Recognition of an HTH cro/C1-type domain by an antibody Fv

A protein surface that mixes charged and nonpolar side chains poses a problem of balance: a binder must cover the nonpolar groups without leaving the charges stripped of water and unpaired. The target here, an HTH cro/C1-type domain-containing protein, presents such a site. A largely helical stretch rich in arginine and lysine also exposes alanine, phenylalanine and leucine, and an acidic segment lies beside it.

Target sequence: MENDRWGRRIRAFRKLKRIQQVEFAKKVGMSTSILGKIERGDRLPTEEQLQIIATALDINMDELKGGEKPSTIQGGNKV

Starting antibody Fv: VH: EVQLVQSGAEVKKPGESLKISCKGSGYDFILGVYGWVRQMPGKGLEWMGYILGGNSKTRYSEKFKVQVTISADKSISTAYLQWSSLKASDTAMYYCARISLNGHSPGALDVWGQGTLVTVSS VL: DIVMTQTPLSLSVTPGQPASISCRSSQSVVDSDGDTFLHWYLQKPGQSPQLLIYEASNRFSGVPDRFSGSGSGTDFTLKISRVEAEDVGVYYCMQSIQRPPTFGQGTKVEIK

The predicted pose of the binder on its target:
């Protein structure tokens, strides 16, 4: 559940920018298997991995984290 | 609650500049991706381009790339569409819309502004 | 550009009867993950468009269950099981798999 927020946004931005998963895995220095698990929410990315991903997508880290507010009050149920 | 509110209708002459706005509310603007869609009188919908709310990076369709400028001011949660020199053929309704990043296939336009009618005539 | 072709372009329906709109793309709108980038909108008279169906078959929040979408690859269908007066307007399909995103020409639905 919690892992889905990061992974779903990573996948959404990657697809919005028309980057295939294999090419993106190469760009961020991961196997396709590991990136796939992160995107599906089966694996939590590290903070360092998130920064590498945000840089590769040319977005701010906040956009990737869902603009996590200082309180994280609205970090929950978004459909 | 989640809304995109556009600036009012414009009547302009050929050669004049114009900047129309799209203000988001009810959600965090920097999390959004905002597209512009043109509808010429009596015609269908045409994609123009988008802007990321968080970093103001843009992508234009080739047809509109040199005709308009898309920009944003995240401090006031507002996206813009701008012409440096309007033509009569720019007469149309212009919509802003939020590109959904939810689901498996991003690109659905889940929130639409009310539209800004731009009329360009001599 | 991917061309989206809707049929029919105009449809006149007796209230309470079903309606069906076809959308065909010039290329597949399903990506290598099997995700479908096909969406449907309704533009009621004098209003901005509103999202009805995303990803071919998912009803957007607040959309009545008389609307359903189906299809795969290049052929997609929007169905209204029983047309009501509030369903009049122009229906558009849209692909978001390739740049630029493109819309169908629209299908105008009227009540007979």
């Amino acid at each position: 559940m919690e892992n889905d927020r990061w992974g779903r946004r990573i996948r959404a931005f990657r697809k919005l920018k028309r980057i295939q998963q294999v090419e993106f895995a190469k760009k961020v220095g991961m196997s396709t298997s590991i990136l796939g698990k992160i995107e599906r929410g089966d694996r939590l990315p590290t903070e360092e991995q998130l920064q590498i991903i945000a840089t590769a997508l040319d977005i701010n880290m906040d956009e990737l984290k869902g603009g996590e507010k200082p309180s994280t009050i609205q970090g929950g149920n978004k459909v | 609650e989640v809304q995109l509110v556009q600036s009012g209708a414009e009547v302009k002459k050929p050669g004049e500049s114009l900047k129309i706005s799209c203000k988001g509310s009810g959600y965090d603007f920097i999390l959004g991706v905002y597209g512009w869609v043109r509808q010429m009188p009596g015609k269908g919908l045409e994609w123009m381009g988008y802007i990321l709310g968080g970093n103001s990076k843009t992508r234009y369709s080739e047809k509109f790339k040199v005709q308009v400028t898309i920009s944003a001011d995240k401090s006031i949660s507002t996206a813009y569409l701008q012409w440096s020199s309007l033509k009569a053929s720019d007469t149309a309704m212009y919509y802003c819309a939020r590109i959904s990043l939810n689901g498996h296939s991003p690109g659905a336009l889940d929130v639409w502004g009310q539209g800004t009618l731009v009329t360009v005539s001599s | 550009d991917i061309v989206m072709t809707q049929t029919p372009l105009s449809l006149s329906v007796t209230p309470g009867q079903p309606a069906s709109i076809s959308c065909r793309s010039s290329q597949s709108v399903v990506d290598s993950d099997g995700d479908t980038f096909l969406h449907w909108y309704l533009q009621k008279p004098g209003q901005s468009p509103q999202l009805l169906i995303y990803e071919a078959s998912n009803r957007f929040s607040g959309v009545p269950d008389r609307f359903s979408g189906s299809g795969s690859g290049t052929d997609f269908t929007l169905k209204i099981s029983r047309v009501e007066a509030e369903d009049v307007g122009v229906y558009y399909c849209m692909q978001s798999i390739q740049r630029p995103p493109t819309f169908g020409q629209g299908t105008k639905v009227e009540i007979k």

Residues are numbered sequentially along each chain, not by an antibody convention. All structures and all changes in binding described here are computed predictions, and none has been checked by experiment.

At the outset, heavy-chain V33, Y50, L101 and P106 together cover target A12, F13 and L16, while heavy-chain K57 pairs with target D58. Light-chain D31, D33 and D35 face the target's R11, R14 and K15. Each step makes one replacement in the reference, the best design so far, and is judged against it.

Step 1. Heavy-chain L52F, in CDR-H2, gives a large predicted loss, and the reference stands. The leucine lies in glancing contact with target F13, L16, K17, I59 and E63, whereas the phenylalanine variant cannot be placed reliably on the target. A rigid ring may fit this space poorly, though there is no dependable structure to show how.

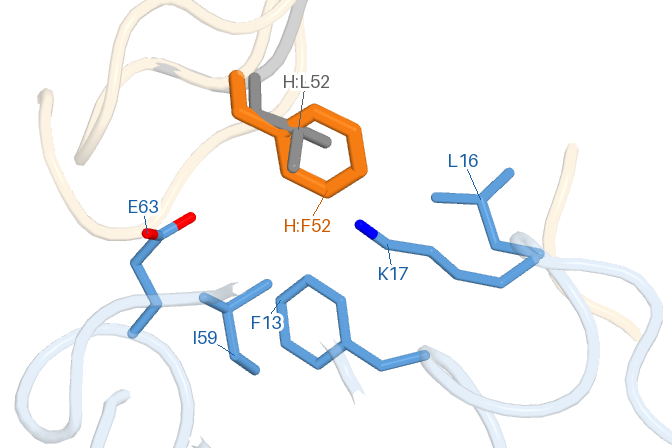
Heavy-chain L52F is shown with the old side chain in gray, the new one in orange, and target F13, L16, K17, I59 and E63 in blue. The close-ups each come from a single predicted structure, whose polar contacts are dashed; some don't hold up in repeat predictions, and the text doesn't count them.

Step 2. Light-chain Q98E, in CDR-L3, leaves predicted binding about the same and is not kept. Both side chains only graze target R18, so the added negative charge finds no salt bridge. Elsewhere, light-chain D33 loses its pairing with target R14. Merely placing an acid near an arginine appears insufficient.

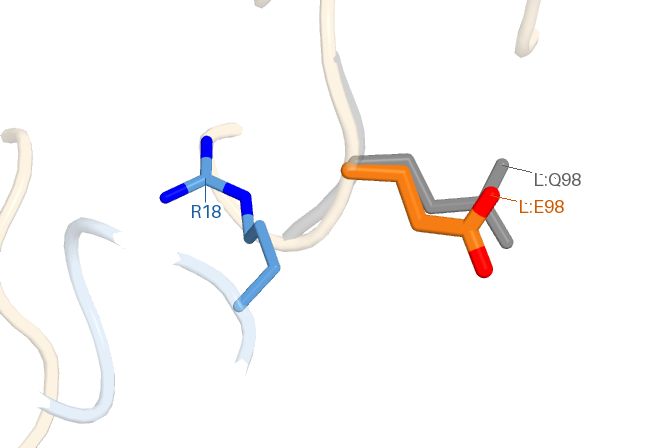
Light-chain Q98E is shown near target R18, with the old binder superimposed on the new pose.

Step 3. Light-chain I97V, also in CDR-L3, is predicted to improve binding and becomes the reference. Either residue hydrogen-bonds to target R18 through its backbone. The new contacts arise elsewhere, as heavy-chain L31 meets target E63 and light-chain D33 settles against target K15. The smaller side chain may let the Fv seat differently, but its own contact does not explain the gain.

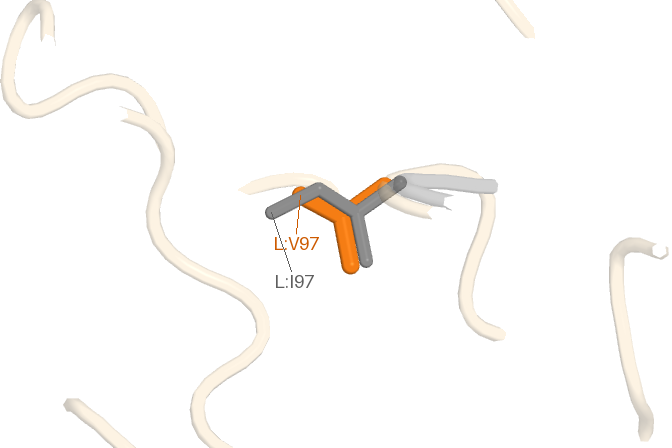
Light-chain I97V is shown, with no target residue near enough to be drawn.

Step 4. Heavy-chain H104E, in CDR-H3, ranks worse and is set aside. In the reference, the histidine hydrogen-bonds to target R11; the glutamate hardly reaches that arginine despite its complementary charge. Losing the hydrogen bond plausibly outweighs additions elsewhere, including a salt bridge from light-chain D35 to target R11.

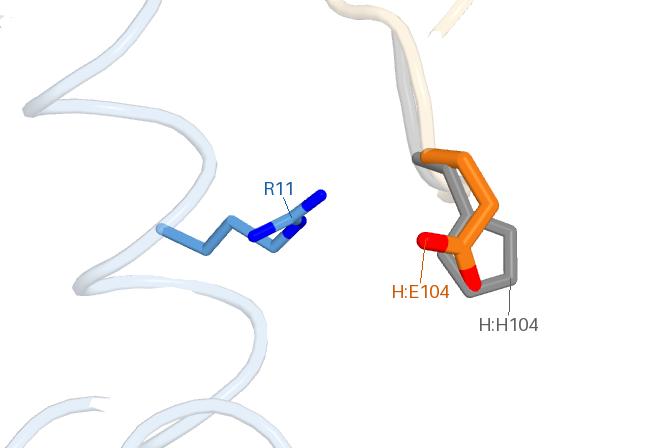
Heavy-chain H104E is shown beside target R11.

Step 5. Light-chain D35E, in CDR-L1, makes a poorer predicted binder, so aspartate stays. The reference aspartate pairs with target K15, and the longer glutamate bridges to both R11 and K15. However, heavy-chain P106 loses its contact with target K15. The extra methylene may disturb the arrangement around this lysine by more than the added salt bridge repays.

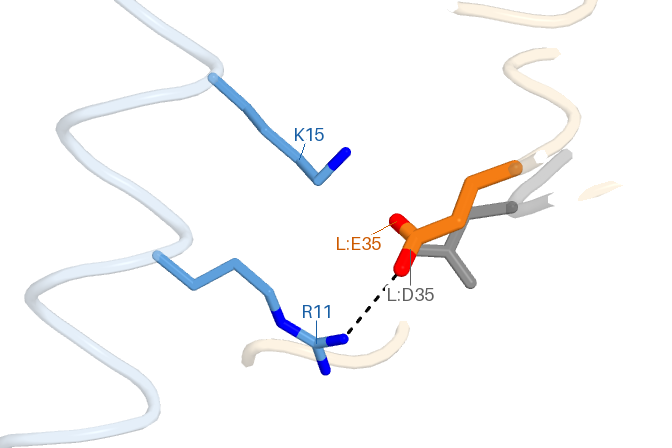
Light-chain D35E is shown with target R11 and K15.

Step 6. Heavy-chain L101F, in CDR-H3, scores about level with the reference and is not adopted. Leucine rests on target A12 and F13. Phenylalanine keeps these contacts and extends to target R9, against which heavy-chain L31 now also packs. This patch seems to accept either hydrophobic residue without rewarding the extra bulk.

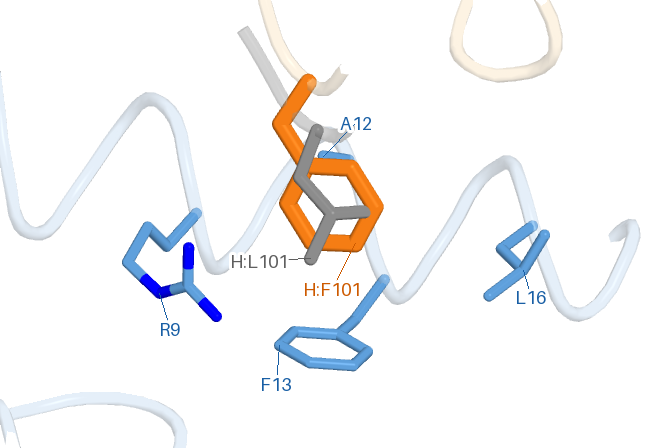
Heavy-chain L101F is shown with target R9, A12, F13 and L16.

Step 7. Heavy-chain N55S, in CDR-H2, brings a predicted gain and is carried forward. Asparagine hydrogen-bonds to the backbone of target D58, whereas serine engages target E63 through both its backbone and its hydroxyl. The backbone of heavy-chain G54 also bonds to that glutamate, and heavy-chain L52 closes against target I59 and E63. The shorter side chain probably lets the loop gather its hydrogen-bond donors around the carboxylate.

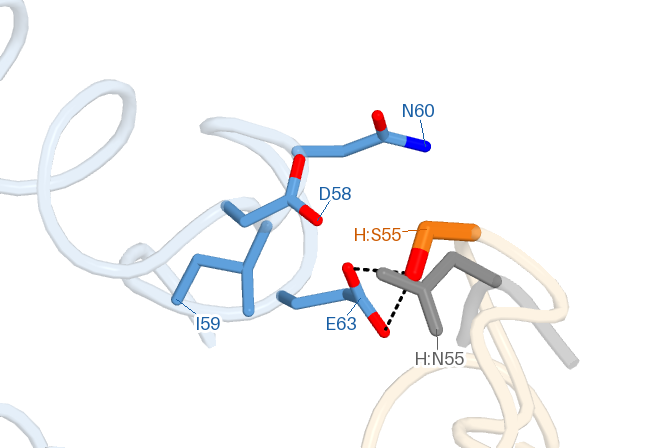
Heavy-chain N55S is shown with target D58, I59, N60 and E63.

Step 8. Light-chain F60Q, in CDR-L2, is predicted to be neutral, and the reference is unchanged. Neither residue makes a lasting contact with the target, which probably explains why exchanging an aromatic ring for an amide matters so little.

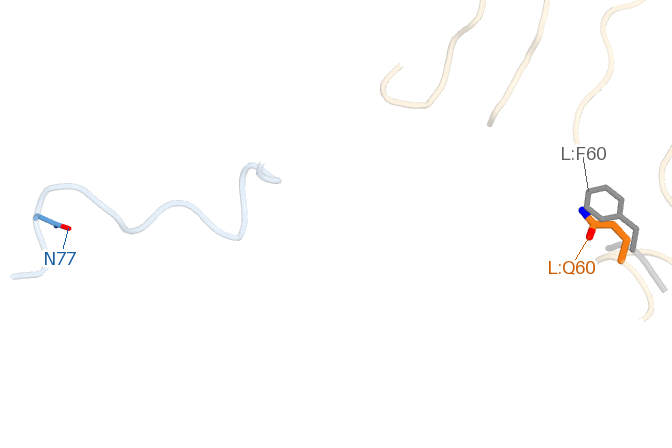
Light-chain F60Q is shown with target N77.

Step 9. Heavy-chain L52N, in CDR-H2, scores far below the reference and is dropped. Leucine now lies against target I59 and E63, but with asparagine the complex has no reliable predicted arrangement. Since the two residues are similar in size, the result suggests that nonpolar character matters here, in addition to the shape implicated in step 1.

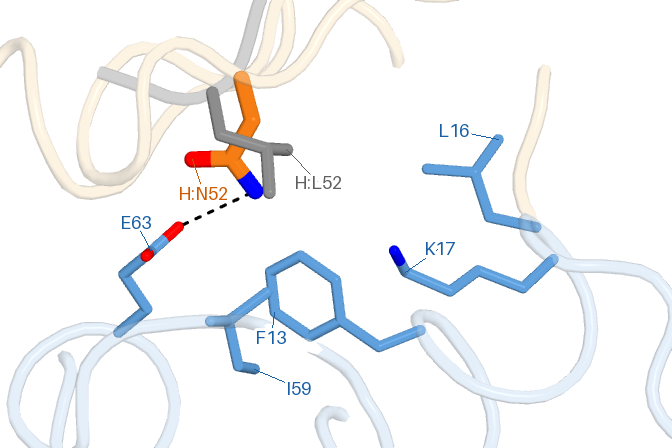
Heavy-chain L52N is shown among target F13, L16, K17, I59 and E63.

Step 10. Light-chain R99E, in CDR-L3, yields a better predicted binder, which becomes the reference. The arginine hydrogen-bonds to the backbone of target L16 and lies along K17 and R18, bringing like charges together. Glutamate keeps the contact with target R18 and forms a salt bridge to it. Turning repulsion into attraction appears to outweigh the contacts surrendered, which include those of light-chain V97 with target R18 and heavy-chain L52 with target I59.

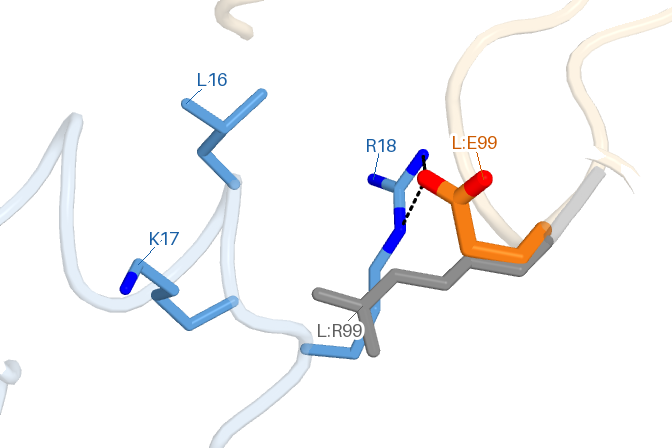
Light-chain R99E is shown beside target L16, K17 and R18.

Step 11. Heavy-chain P106F, in CDR-H3, is predicted to impair binding and is not kept. Proline covers target A12 and K15; phenylalanine adds L16, and CDR-L1 gains contacts with target R11 and Q20. Yet the backbone of heavy-chain H104 loses its hydrogen bond to target K15. Proline's constrained ring may hold the loop in a shape worth more than the added contacts.

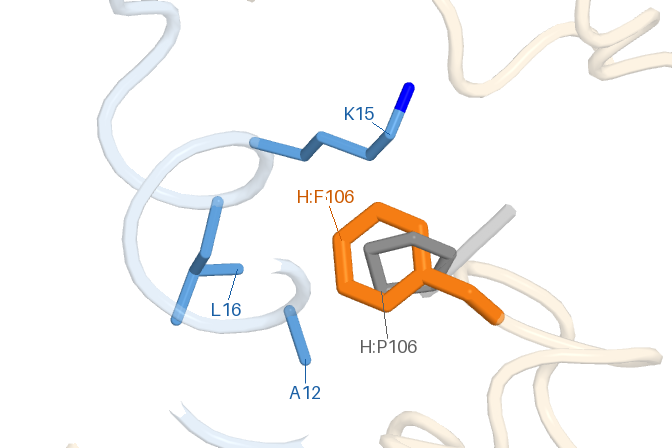
Heavy-chain P106F is shown with target A12, K15 and L16.

Step 12. Heavy-chain R59S, in CDR-H2, ranks about the same, and the reference stands. The arginine sits close to the like charge of target R18, while serine has no persistent partner. Any repulsion relieved seems small, perhaps because water screens it.

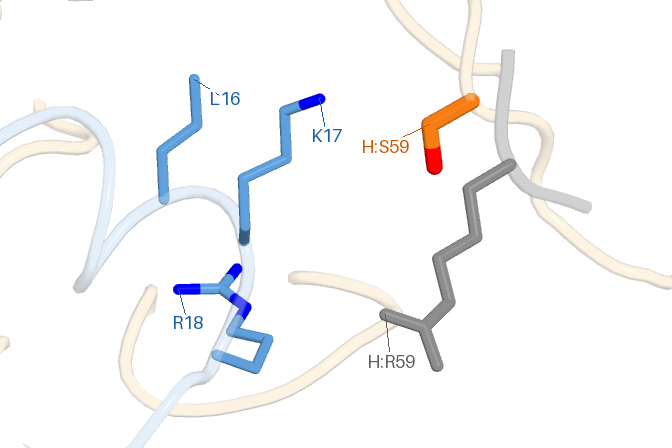
Heavy-chain R59S is shown with target L16, K17 and R18.

Step 13. Heavy-chain R59E, a charge reversal at the same position, produces no clear predicted change and is not adopted. The glutamate does not pair with target R18, and a new contact between heavy-chain I30 and target D62 brings no evident benefit. Comparison with step 10 suggests that reversal pays when the new charge actually reaches a partner.

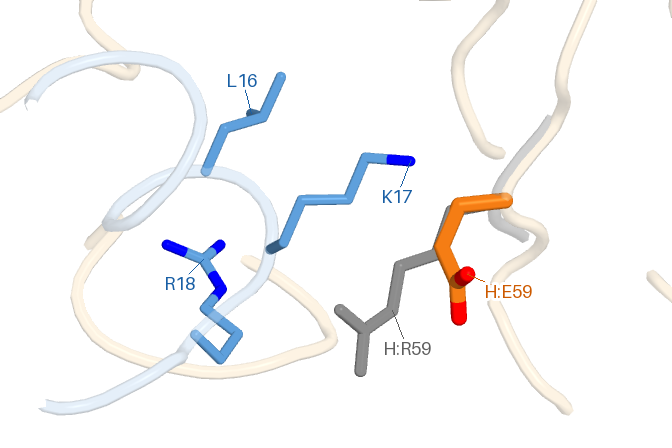
Heavy-chain R59E is shown with target L16, K17 and R18.

Step 14. Light-chain D33W, in CDR-L1, ranks far worse and is discarded. Aspartate forms salt bridges with target R14 and K15 and nestles against the lysine. Tryptophan gives up these interactions and touches target Q21 instead. The loss of charge pairing is the likely cause, although the bulk of the indole may contribute.

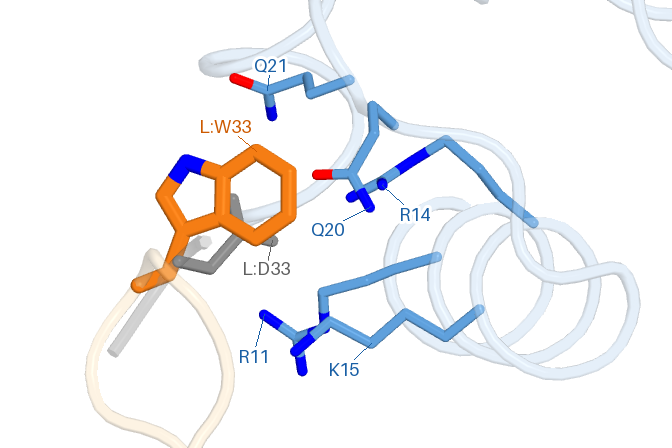
Light-chain D33W is shown with target R11, R14, K15, Q20 and Q21.

Step 15. Heavy-chain L52Y, in CDR-H2, gives a predicted loss, so leucine remains. In the reference it contacts target F13 and E63. Tyrosine spreads across F13, L16, K17 and I59 but leaves E63, and light-chain E99 loses its packing and salt bridge with target R18. Accommodating the ring may shift the Fv at the expense of other contacts. Why the loss is milder than with phenylalanine is unclear, since the reference has also changed.

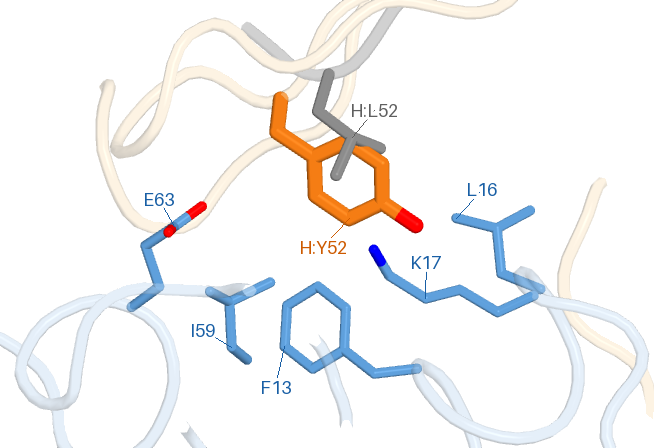
Heavy-chain L52Y is shown among target F13, L16, K17, I59 and E63.

Step 16. Light-chain E99D, in CDR-L3, scores on a par with the reference and is not carried forward. The shorter acid preserves both the packing and the salt bridge with target R18. New contacts elsewhere, such as heavy-chain R59 against target K17, make no evident difference. Charge appears to matter more here than exact length.

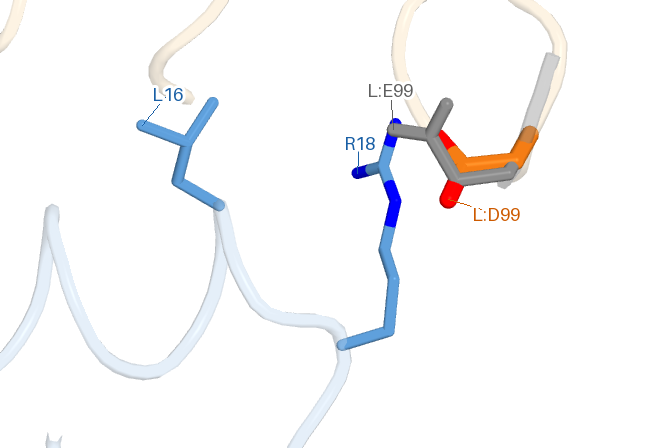
Light-chain E99D is shown beside target L16 and R18.

Step 17. Light-chain S32N, in CDR-L1, leaves predicted binding essentially unchanged and is not kept. Serine only brushes target Q20, whereas asparagine hydrogen-bonds to it. Such a bond may do little more than replace those both amides would make with water.

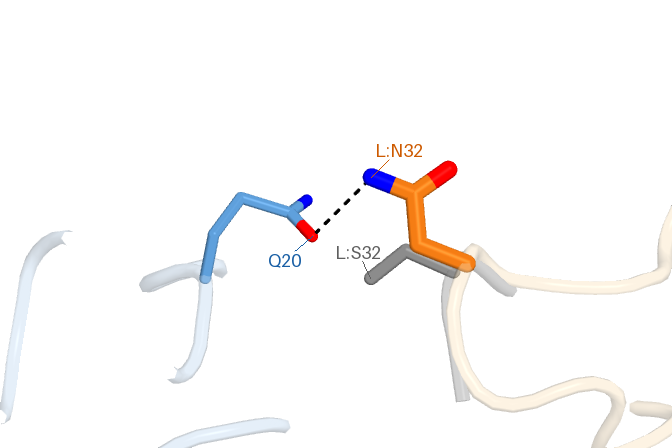
Light-chain S32N is shown beside target Q20.

The best design of the series carries heavy-chain N55S and light-chain I97V+R99E. It is a far better predicted binder than the starting Fv, and its interface is modelled with confidence.

Final antibody Fv: VH: EVQLVQSGAEVKKPGESLKISCKGSGYDFILGVYGWVRQMPGKGLEWMGYILGGSSKTRYSEKFKVQVTISADKSISTAYLQWSSLKASDTAMYYCARISLNGHSPGALDVWGQGTLVTVSS VL: DIVMTQTPLSLSVTPGQPASISCRSSQSVVDSDGDTFLHWYLQKPGQSPQLLIYEASNRFSGVPDRFSGSGSGTDFTLKISRVEAEDVGVYYCMQSVQEPPTFGQGTKVEIK

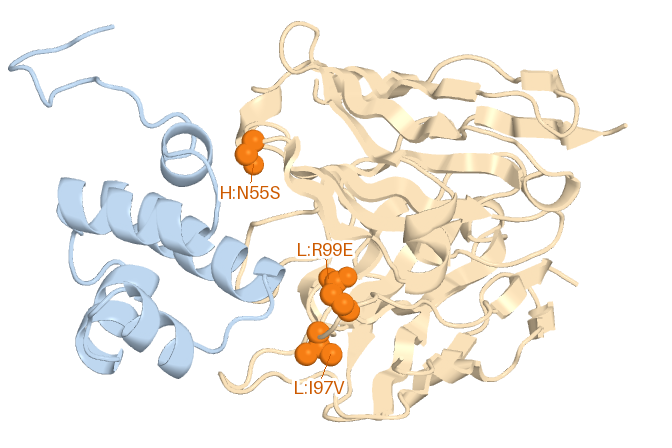
The whole final complex is shown with the target in pale blue, the binder in pale orange, and the side chains of heavy-chain N55S and light-chain I97V+R99E as orange spheres.

Against the target's basic residues, the predictions favor acids placed to pair directly. Light-chain D31, D33 and D35 surround target K15, with D33 also reaching target R14, and either glutamate or aspartate at light-chain position 99 suits target R18. On the acidic side, they favor the small hydrogen-bonding residues heavy-chain G54 and S55 against target E63, alongside the pairing of heavy-chain K57 with target D58.

Over target A12, F13 and L16, the favored cover is hydrophobic and closely fitted: leucine at heavy-chain position 52, proline at 106, and leucine or phenylalanine at 101. Heavy-chain V33 and Y50 complete this cover, though neither is varied. Valine is preferred to isoleucine at light-chain position 97, for reasons the contacts leave open.

The predictions argue against an aromatic ring or a polar amide at heavy-chain position 52, glutamate at 104 and phenylalanine at 106. In the light chain, they disfavor a bulky neutral residue at 33, a longer acid at 35 and arginine at 99. Extra contacts alone earn little on this target; the predictions favor side chains that reach a complementary partner while preserving the fit around target K15, R18 and E63.